User: The target is the aerotaxis receptor from Rhodospirillales, possibly just one domain of it: MSDSQRIAELTSELSDVMARKLEEIKKVTGTTRILALNALIEAARAGEAGKGFAVVAGEVKHVSETIDGITKSLEEDMNHAIAELSSVAKAMNDGQ

The starting design is an 87-residue minibinder: GITPRQKRRLRAALRKLIPSIEDLLRRVIAAGNSPATRRFIRTLREVIRRLKYALSQMERGNYSSEILETALKAILLLVVGIHDYFA

Structure prediction before any mutation:
């Protein structure tokens, strides 16, 4: 197996792994956000008794949204880098 | 072969990616000191080191398969590390 063929295979594997693992992360953070929203709704219905719970639920929701933002931005930069590495690997293979 | 334009675009992509990982590292350091957080910090530092090394080699004109593989494996380590920490 040539070096350029090995690089192309590694790039393809990386793209597949990245898509699956980042999708799993997005599902976890999305589920956490939904649970926090539901907790906020229940806390509002409880009135004064739910105020402490509502504060905590709001913080959990905020943390989850922050993590989603970081992950999405980094995903864009990772995808861009992988695309450029793939382009170079293809050029190495085509030039052979 | 690899064109000068492809080389410039690859370097630019890595120059953008490295600061994004450094920003994630700063945020993870601020998040706490659990054993999982410490492992992720070590992973992020290693990823940054490998990418900076690969980029410095590319800046010297080295686009060998070894250097490209270093960059690819560093990004794989990053993706696995993010998954292990967040999922």
């Amino acid at each position: 197996m040539s070096d350029s063929q090995r690089i192309a295979e590694l790039t393809s594997e990386l793209s597949d792994v990245m898509a699956r693992k980042l999708e799993e992360i997005k599902k976890v953070t999305g589920t956490t956000r939904i649970l926090a929203l539901n907790a906020l709704i229940e806390a509002a219905r409880a009135g004064e008794a739910g105020k402490g719970f509502a504060v905590v639920a709001g913080e959990v929701k905020h943390v989850s949204e922050t993590i989603d933002g970081i992950t999405k931005s980094l995903e864009e930069d990772m995808n861009h880098a992988i695309a450029e590495l793939s382009s170079v690997a293809k050029a190495m293979n085509d030039g052979q | 072969g690899i064109t000068p334009r492809q080389k410039r675009r690859l370097r630019a992509a890595l120059r953008k990616l490295i600061p994004s990982i450094e920003d994630l590292l700063r945020r993870v350091i601020a998040a706490g000191n659990s054993p999982a957080t410490r492992r992720f910090i070590r992973t992020l530092r290693e990823v940054i080191r490998r990418l900076k090394y690969a980029l410095s080699q590319m800046e010297r004109g080295n686009y060998s398969s070894e250097i490209l593989e270093t960059a690819l494996k560093a990004i794989l380590l990053l993706v696995v590390g993010i998954h292990d920490y967040f999922a």

Where does it sit?

Expert: Its first and third helices lie against a helical face of the target. That face has a nonpolar strip, including Leu14, Ile25, Leu74, Met78, Leu85 and Val88, bordered by charged residues such as Lys21, Asp77 and Glu84. All structures and outcomes here are predicted, not measured.

User: In the binder's third helix, Ile82 touches target Ile25. What is the predicted verdict on valine in place of Ile82: tighter, looser or the same?

Expert: About the same, as modelled. Valine still reaches target Ile25, so the extra carbon seems dispensable. The starting design remains the best so far.

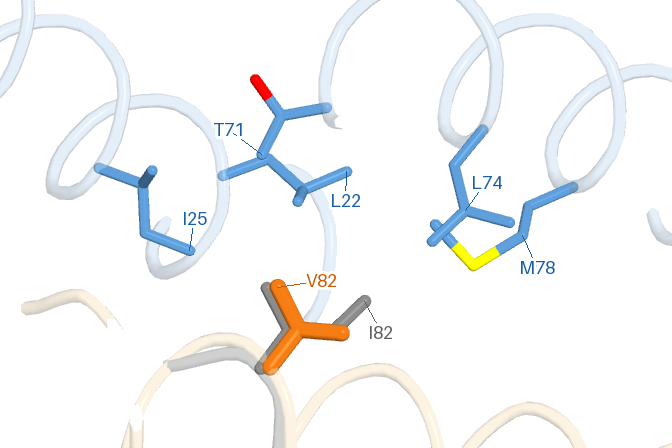
Binder Ile82 (gray) changed to valine (orange), with target Leu22, Ile25, Thr71, Leu74 and Met78 (blue). The close-ups each come from a single predicted structure, whose polar contacts are dashed; the text counts only contacts that most of the models share.

User: Arg27, in the binder's first helix, rests against target Ile70. What is the expected outcome of methionine in its place?

Expert: Probably unchanged binding. Methionine meets target Thr66, Ile67 and Ile70. Binder Ser20 gains target Leu74 while binder Lys16 loses its packing against Asp77, so the changes may offset one another.

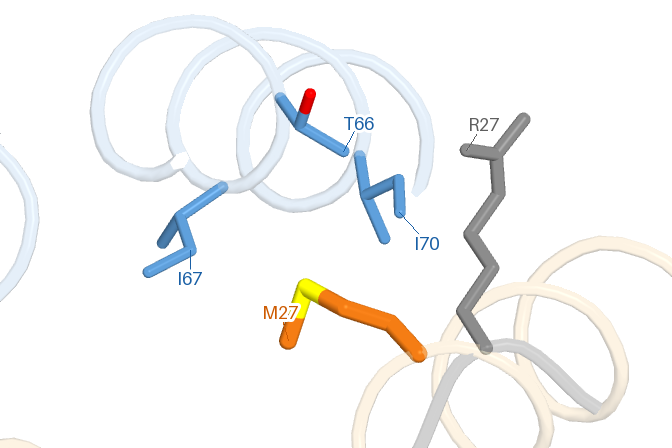
Methionine in place of Arg27, with target Thr66, Ile67 and Ile70.

User: Binder Leu17, in the same helix, contacts target Asp77 and Met78. Is a variant with arginine there likely to gain or lose affinity?

Expert: Likely to lose affinity. No reliable bound arrangement emerges. Presumably a charge fits poorly beside the target's nonpolar Met78, even with Asp77 nearby.

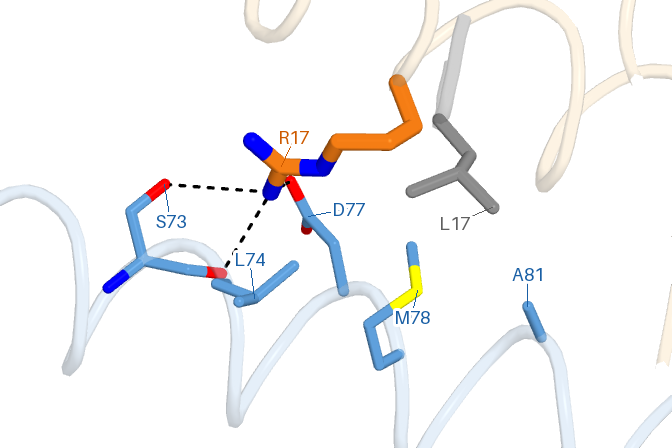
Arginine in place of Leu17, with target Leu74, Asp77 and Met78.

User: Binder Ala13 nestles against target His80, Ala81 and Glu84. Is binding predicted to be tighter or looser with tryptophan in its place?

Expert: Looser, by prediction, and the binder's placement becomes uncertain. Tryptophan's fused rings may be hard to accommodate where the helices approach so closely.

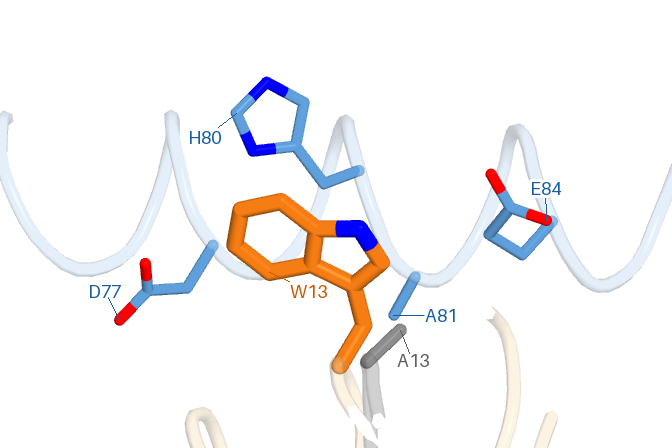
Tryptophan in place of Ala13, with target His80, Ala81 and Glu84.

User: Neighbouring binder Leu14 only grazes target Ala81. Is complex formation favoured or disfavoured by glycine in its place?

Expert: Neither, as computed. Glycine makes no consistent target contact, suggesting that the leucine contributes little to the interface.

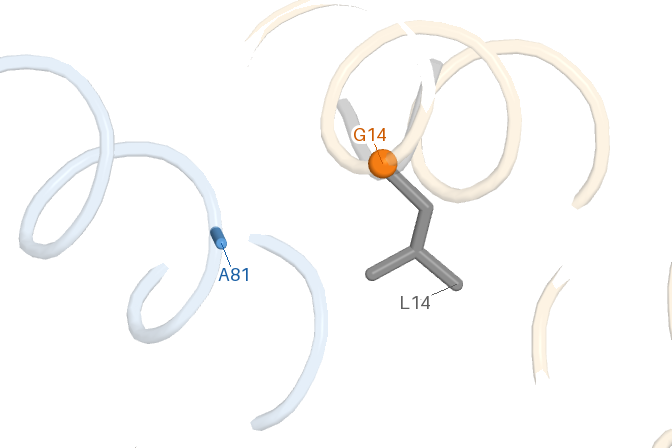
Glycine in place of binder Leu14, with target Ala81.

User: Ile75, in the binder's third helix, meets target Leu14 and Ile82. What would you expect valine there to do to binding strength?

Expert: Probably nothing. Valine keeps both partners, so a smaller branched side chain apparently suffices, although binder Lys16 stops packing against target Asp77.

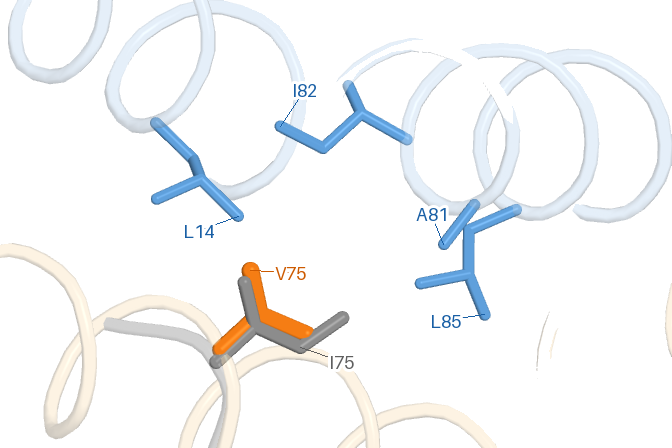
Valine in place of Ile75, with target Leu14, Ile82 and Leu85.

User: At that helix's end, binder Phe86 lies against target Ile25 and Ile67. Give a verdict on isoleucine in place of Phe86: tighter, looser or the same?

Expert: The same predicted binding. Isoleucine keeps target Ile25 and trades Ile67 for Val28 and Thr29, while binder Val79 loses target Met78. One patch of packing seems to substitute for another.

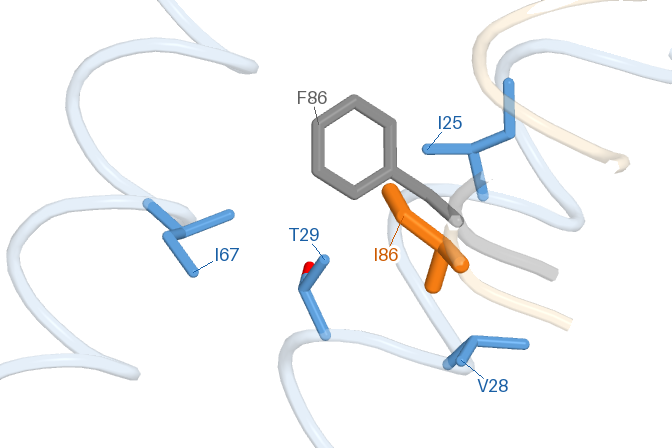
Isoleucine in place of Phe86, with target Ile25, Val28, Thr29 and Ile67.

User: Leu24, in the binder's first helix, brushes target Ile70 and Leu74. What outcome is expected with tryptophan in its place?

Expert: Probably unchanged binding. Tryptophan contacts target Ile67, Ile70, Thr71 and Leu74 and hydrogen-bonds to the Ile70 backbone. The contacts do not explain why this brings no benefit.

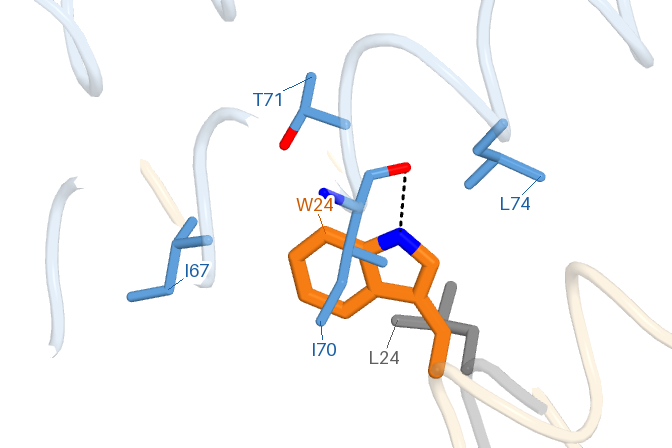
Tryptophan in place of Leu24, with target Ile67, Ile70, Thr71 and Leu74.

User: Ile2, in the binder's opening loop, touches target Val88 and Met92. Is proline in place of Ile2 likely to gain or lose affinity?

Expert: Likely to gain affinity. Proline keeps both contacts and adds target Ala91, which also forms a backbone hydrogen bond with binder Gly1. Binder Leu68 gains target Ala89, though binder Gln6 loses its bond to the backbone of target Ser87. Proline's rigidity may steady the loop against the target. This variant becomes the best design so far.

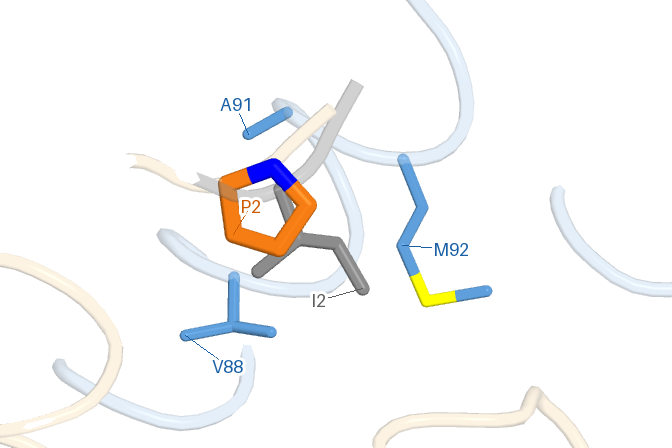
Proline in place of Ile2, with target Val88, Ala91 and Met92.

User: With Pro2 carried forward, binder Phe86 still meets target Ile25 and Ile67. Tighter or looser with tyrosine in its place?

Expert: Neither, really, in the prediction. Tyrosine retains target Ile67 but loses Ile25. Together with the isoleucine variant, this suggests a tolerant position.

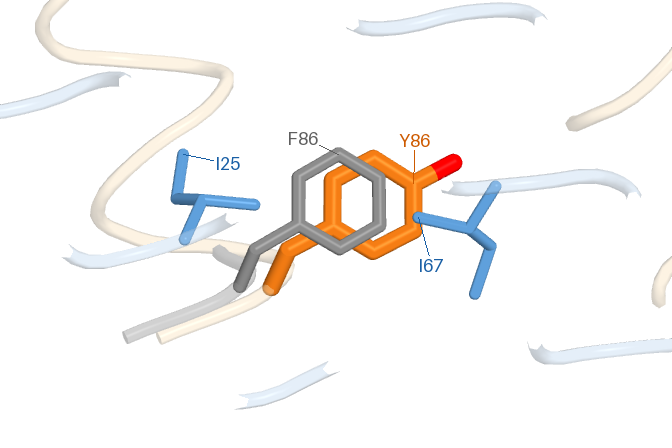
Tyrosine in place of Phe86, with target Ile25 and Ile67.

User: Ser64, in the loop before the binder's third helix, skims target Met92. Does arginine in its place favour or disfavour the complex?

Expert: Neither; predicted formation is unaffected. Arginine also hardly reaches target Met92, so its charge apparently finds no partner.

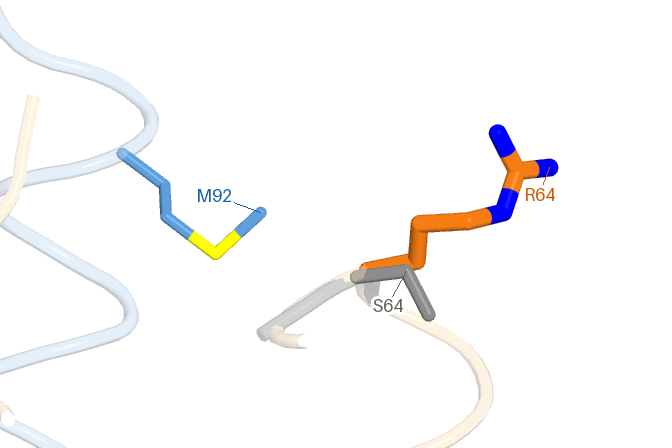
Arginine in place of Ser64, with target Met92.

User: Leu10, in the binder's first helix, sits against target Glu84, Leu85 and Val88. How would you expect lysine there to affect binding?

Expert: Probably weaken it greatly. The complex has no dependable predicted arrangement. The likely cost is burying a charge against target Leu85 and Val88, which nearby Glu84 seems unable to offset.

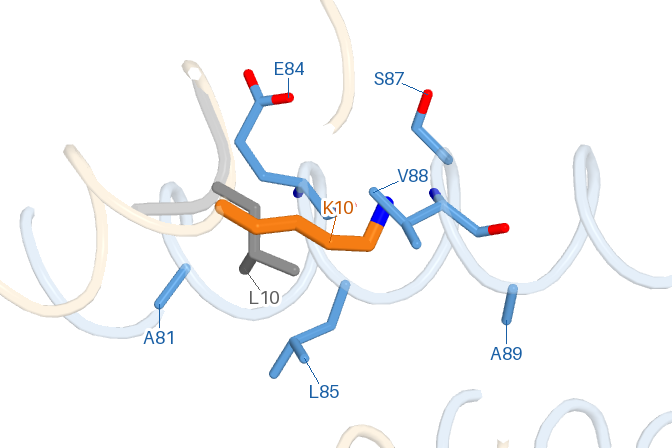
Lysine in place of binder Leu10, overlaid on the earlier design's pose, with target Glu84, Leu85 and Val88.

User: Val80, in the binder's third helix, has no lasting contact with the target. Your verdict on asparagine in place of Val80: tighter, looser or the same?

Expert: Much tighter, as predicted. Asparagine hydrogen-bonds to target Lys21, plausibly giving the polar border a partner that valine cannot supply. Binder Ile82 also gains target Leu74, while binder Leu24 loses Ile70. The best design so far now carries Pro2 and Asn80.

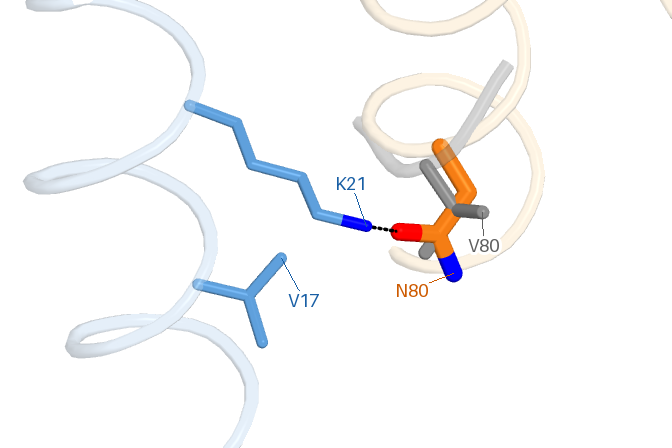
Asparagine in place of Val80, with target Val17 and Lys21.

User: In that design, nearby binder Leu78 touches target Leu74 and Met78. What is the expected outcome of phenylalanine in its place?

Expert: Probably greatly diminished binding. The ring keeps both partners, while binder Ile82 loses target Leu74 and binder Leu24, Arg27 and Glu69 gain contacts. These shifts hardly explain so large a drop; the rigid ring may fit poorly between the helices.

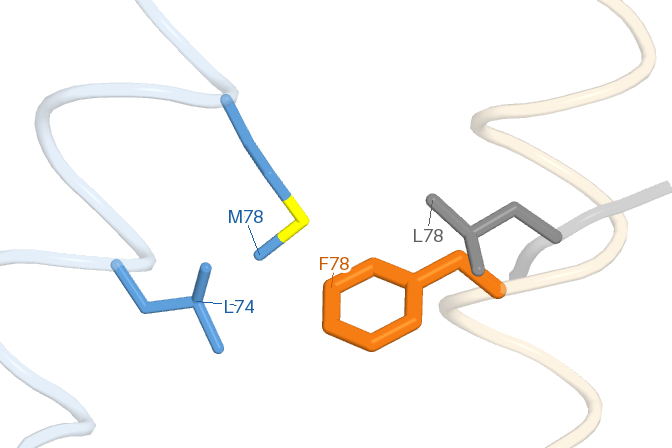
Phenylalanine in place of Leu78, with target Leu74 and Met78.

User: Lys16, in the binder's first helix, forms a salt bridge with target Asp77. Is glutamate in place of Lys16 likely to gain or lose affinity?

Expert: Likely to lose affinity. Glutamate puts a negative charge beside target Asp77, presumably turning attraction into repulsion. Binder Ile82 also loses target Leu74, while binder Leu24 regains Ile70.

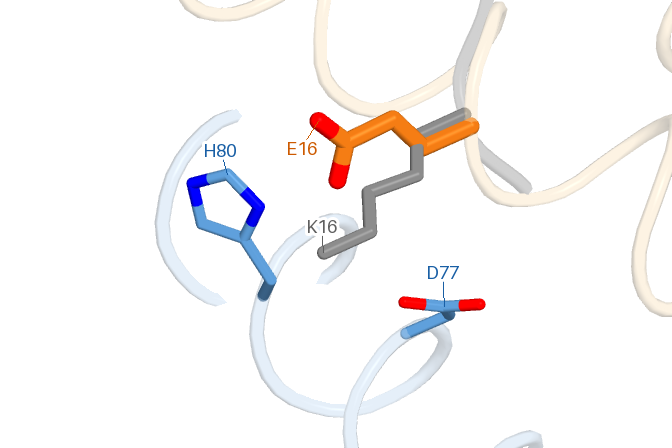
Glutamate in place of Lys16, with target Asp77 and His80.

User: Binder Ile82 now contacts target Ile25 and Leu74. Tighter or looser with methionine in its place?

Expert: Far tighter, by prediction. Methionine keeps target Leu74 and exchanges Ile25 for Thr71. Binder Leu24 gains target Ile70 and Leu74, while binder Leu68 loses Met92 and binder Leu78 loses Leu74. Since valine makes little difference in the starting design, a longer, flexible, unbranched chain may be what helps. Met82 joins Pro2 and Asn80 in the best design so far.

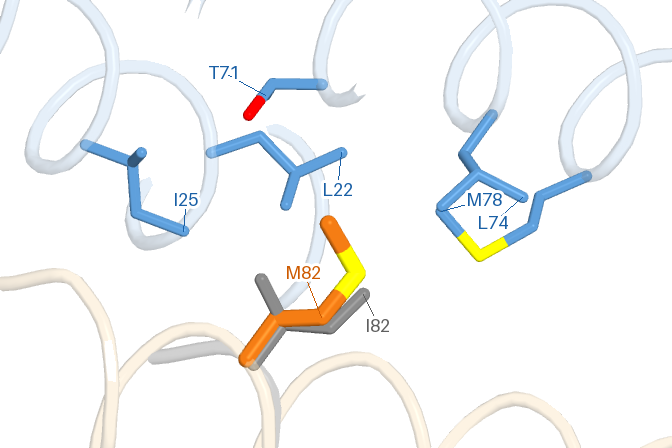
Methionine in place of binder Ile82, with target Ile25, Thr71 and Leu74.

User: Binder Ala13 still touches target His80, Ala81 and Glu84. Is complex formation favoured or disfavoured by tyrosine in its place?

Expert: Neither, as modelled. Tyrosine keeps the same partners, though binder Leu24 loses target Leu74. Bulk alone therefore seems not to explain tryptophan's result; ring shape may matter, as may the edits carried forward since.

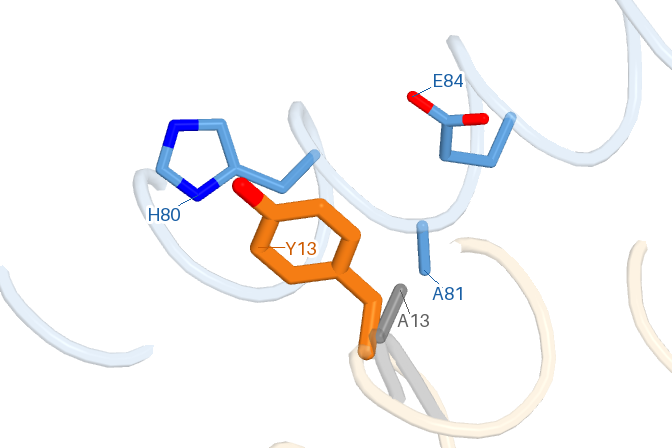
Tyrosine in place of Ala13, with target His80, Ala81 and Glu84.

User: Binder Leu14 remains in only glancing contact with target Ala81. What would you expect phenylalanine there to do to binding strength?

Expert: Probably nothing. The ring lies against target Ala81 and Leu85. Binder Leu72 and Met82 gain target Ile7 and Leu22 respectively, but binder Leu68 and Ala71 lose target Val88 and Leu85. Packing seems merely redistributed, and the edit is not kept.

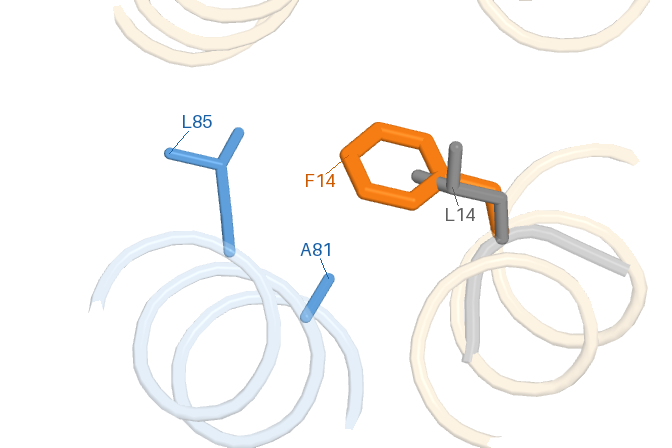
Phenylalanine in place of binder Leu14, with target Ala81 and Leu85.

User: Which design ranks best overall?

Expert: The one with Pro2, Asn80 and Met82, predicted to bind far better than the start and to form a well-defined interface: GPTPRQKRRLRAALRKLIPSIEDLLRRVIAAGNSPATRRFIRTLREVIRRLKYALSQMERGNYSSEILETALKAILLLVNGMHDYFA

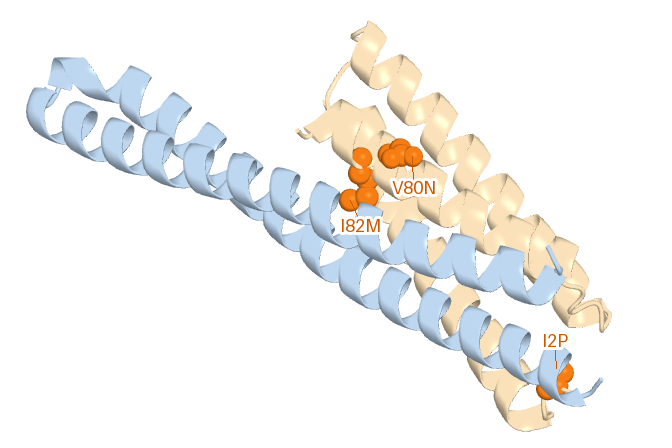
The final complex, with the target pale blue, the binder pale orange and side chains that differ from the start as orange spheres.

User: What does this target want from a binder?

Expert: The predictions favour aliphatic side chains along the target's nonpolar strip: leucine at binder positions 10, 17 and 78, and flexible methionine at 82. Binder Leu68, Leu72, Leu76 and Val79 also line the interface, though no variant tests them. At the borders, they favour binder Lys16 opposite target Asp77, a hydrogen-bonding Asn80 opposite target Lys21, and proline in the opening loop near target Ala91.

Binder positions 14, 24, 27, 64, 75 and 86 tolerate the edits tried, and added contacts alone do not ensure better predicted binding. The predictions argue against positive charge at binder positions 10 and 17, negative charge at 16, phenylalanine at 78 and tryptophan at 13.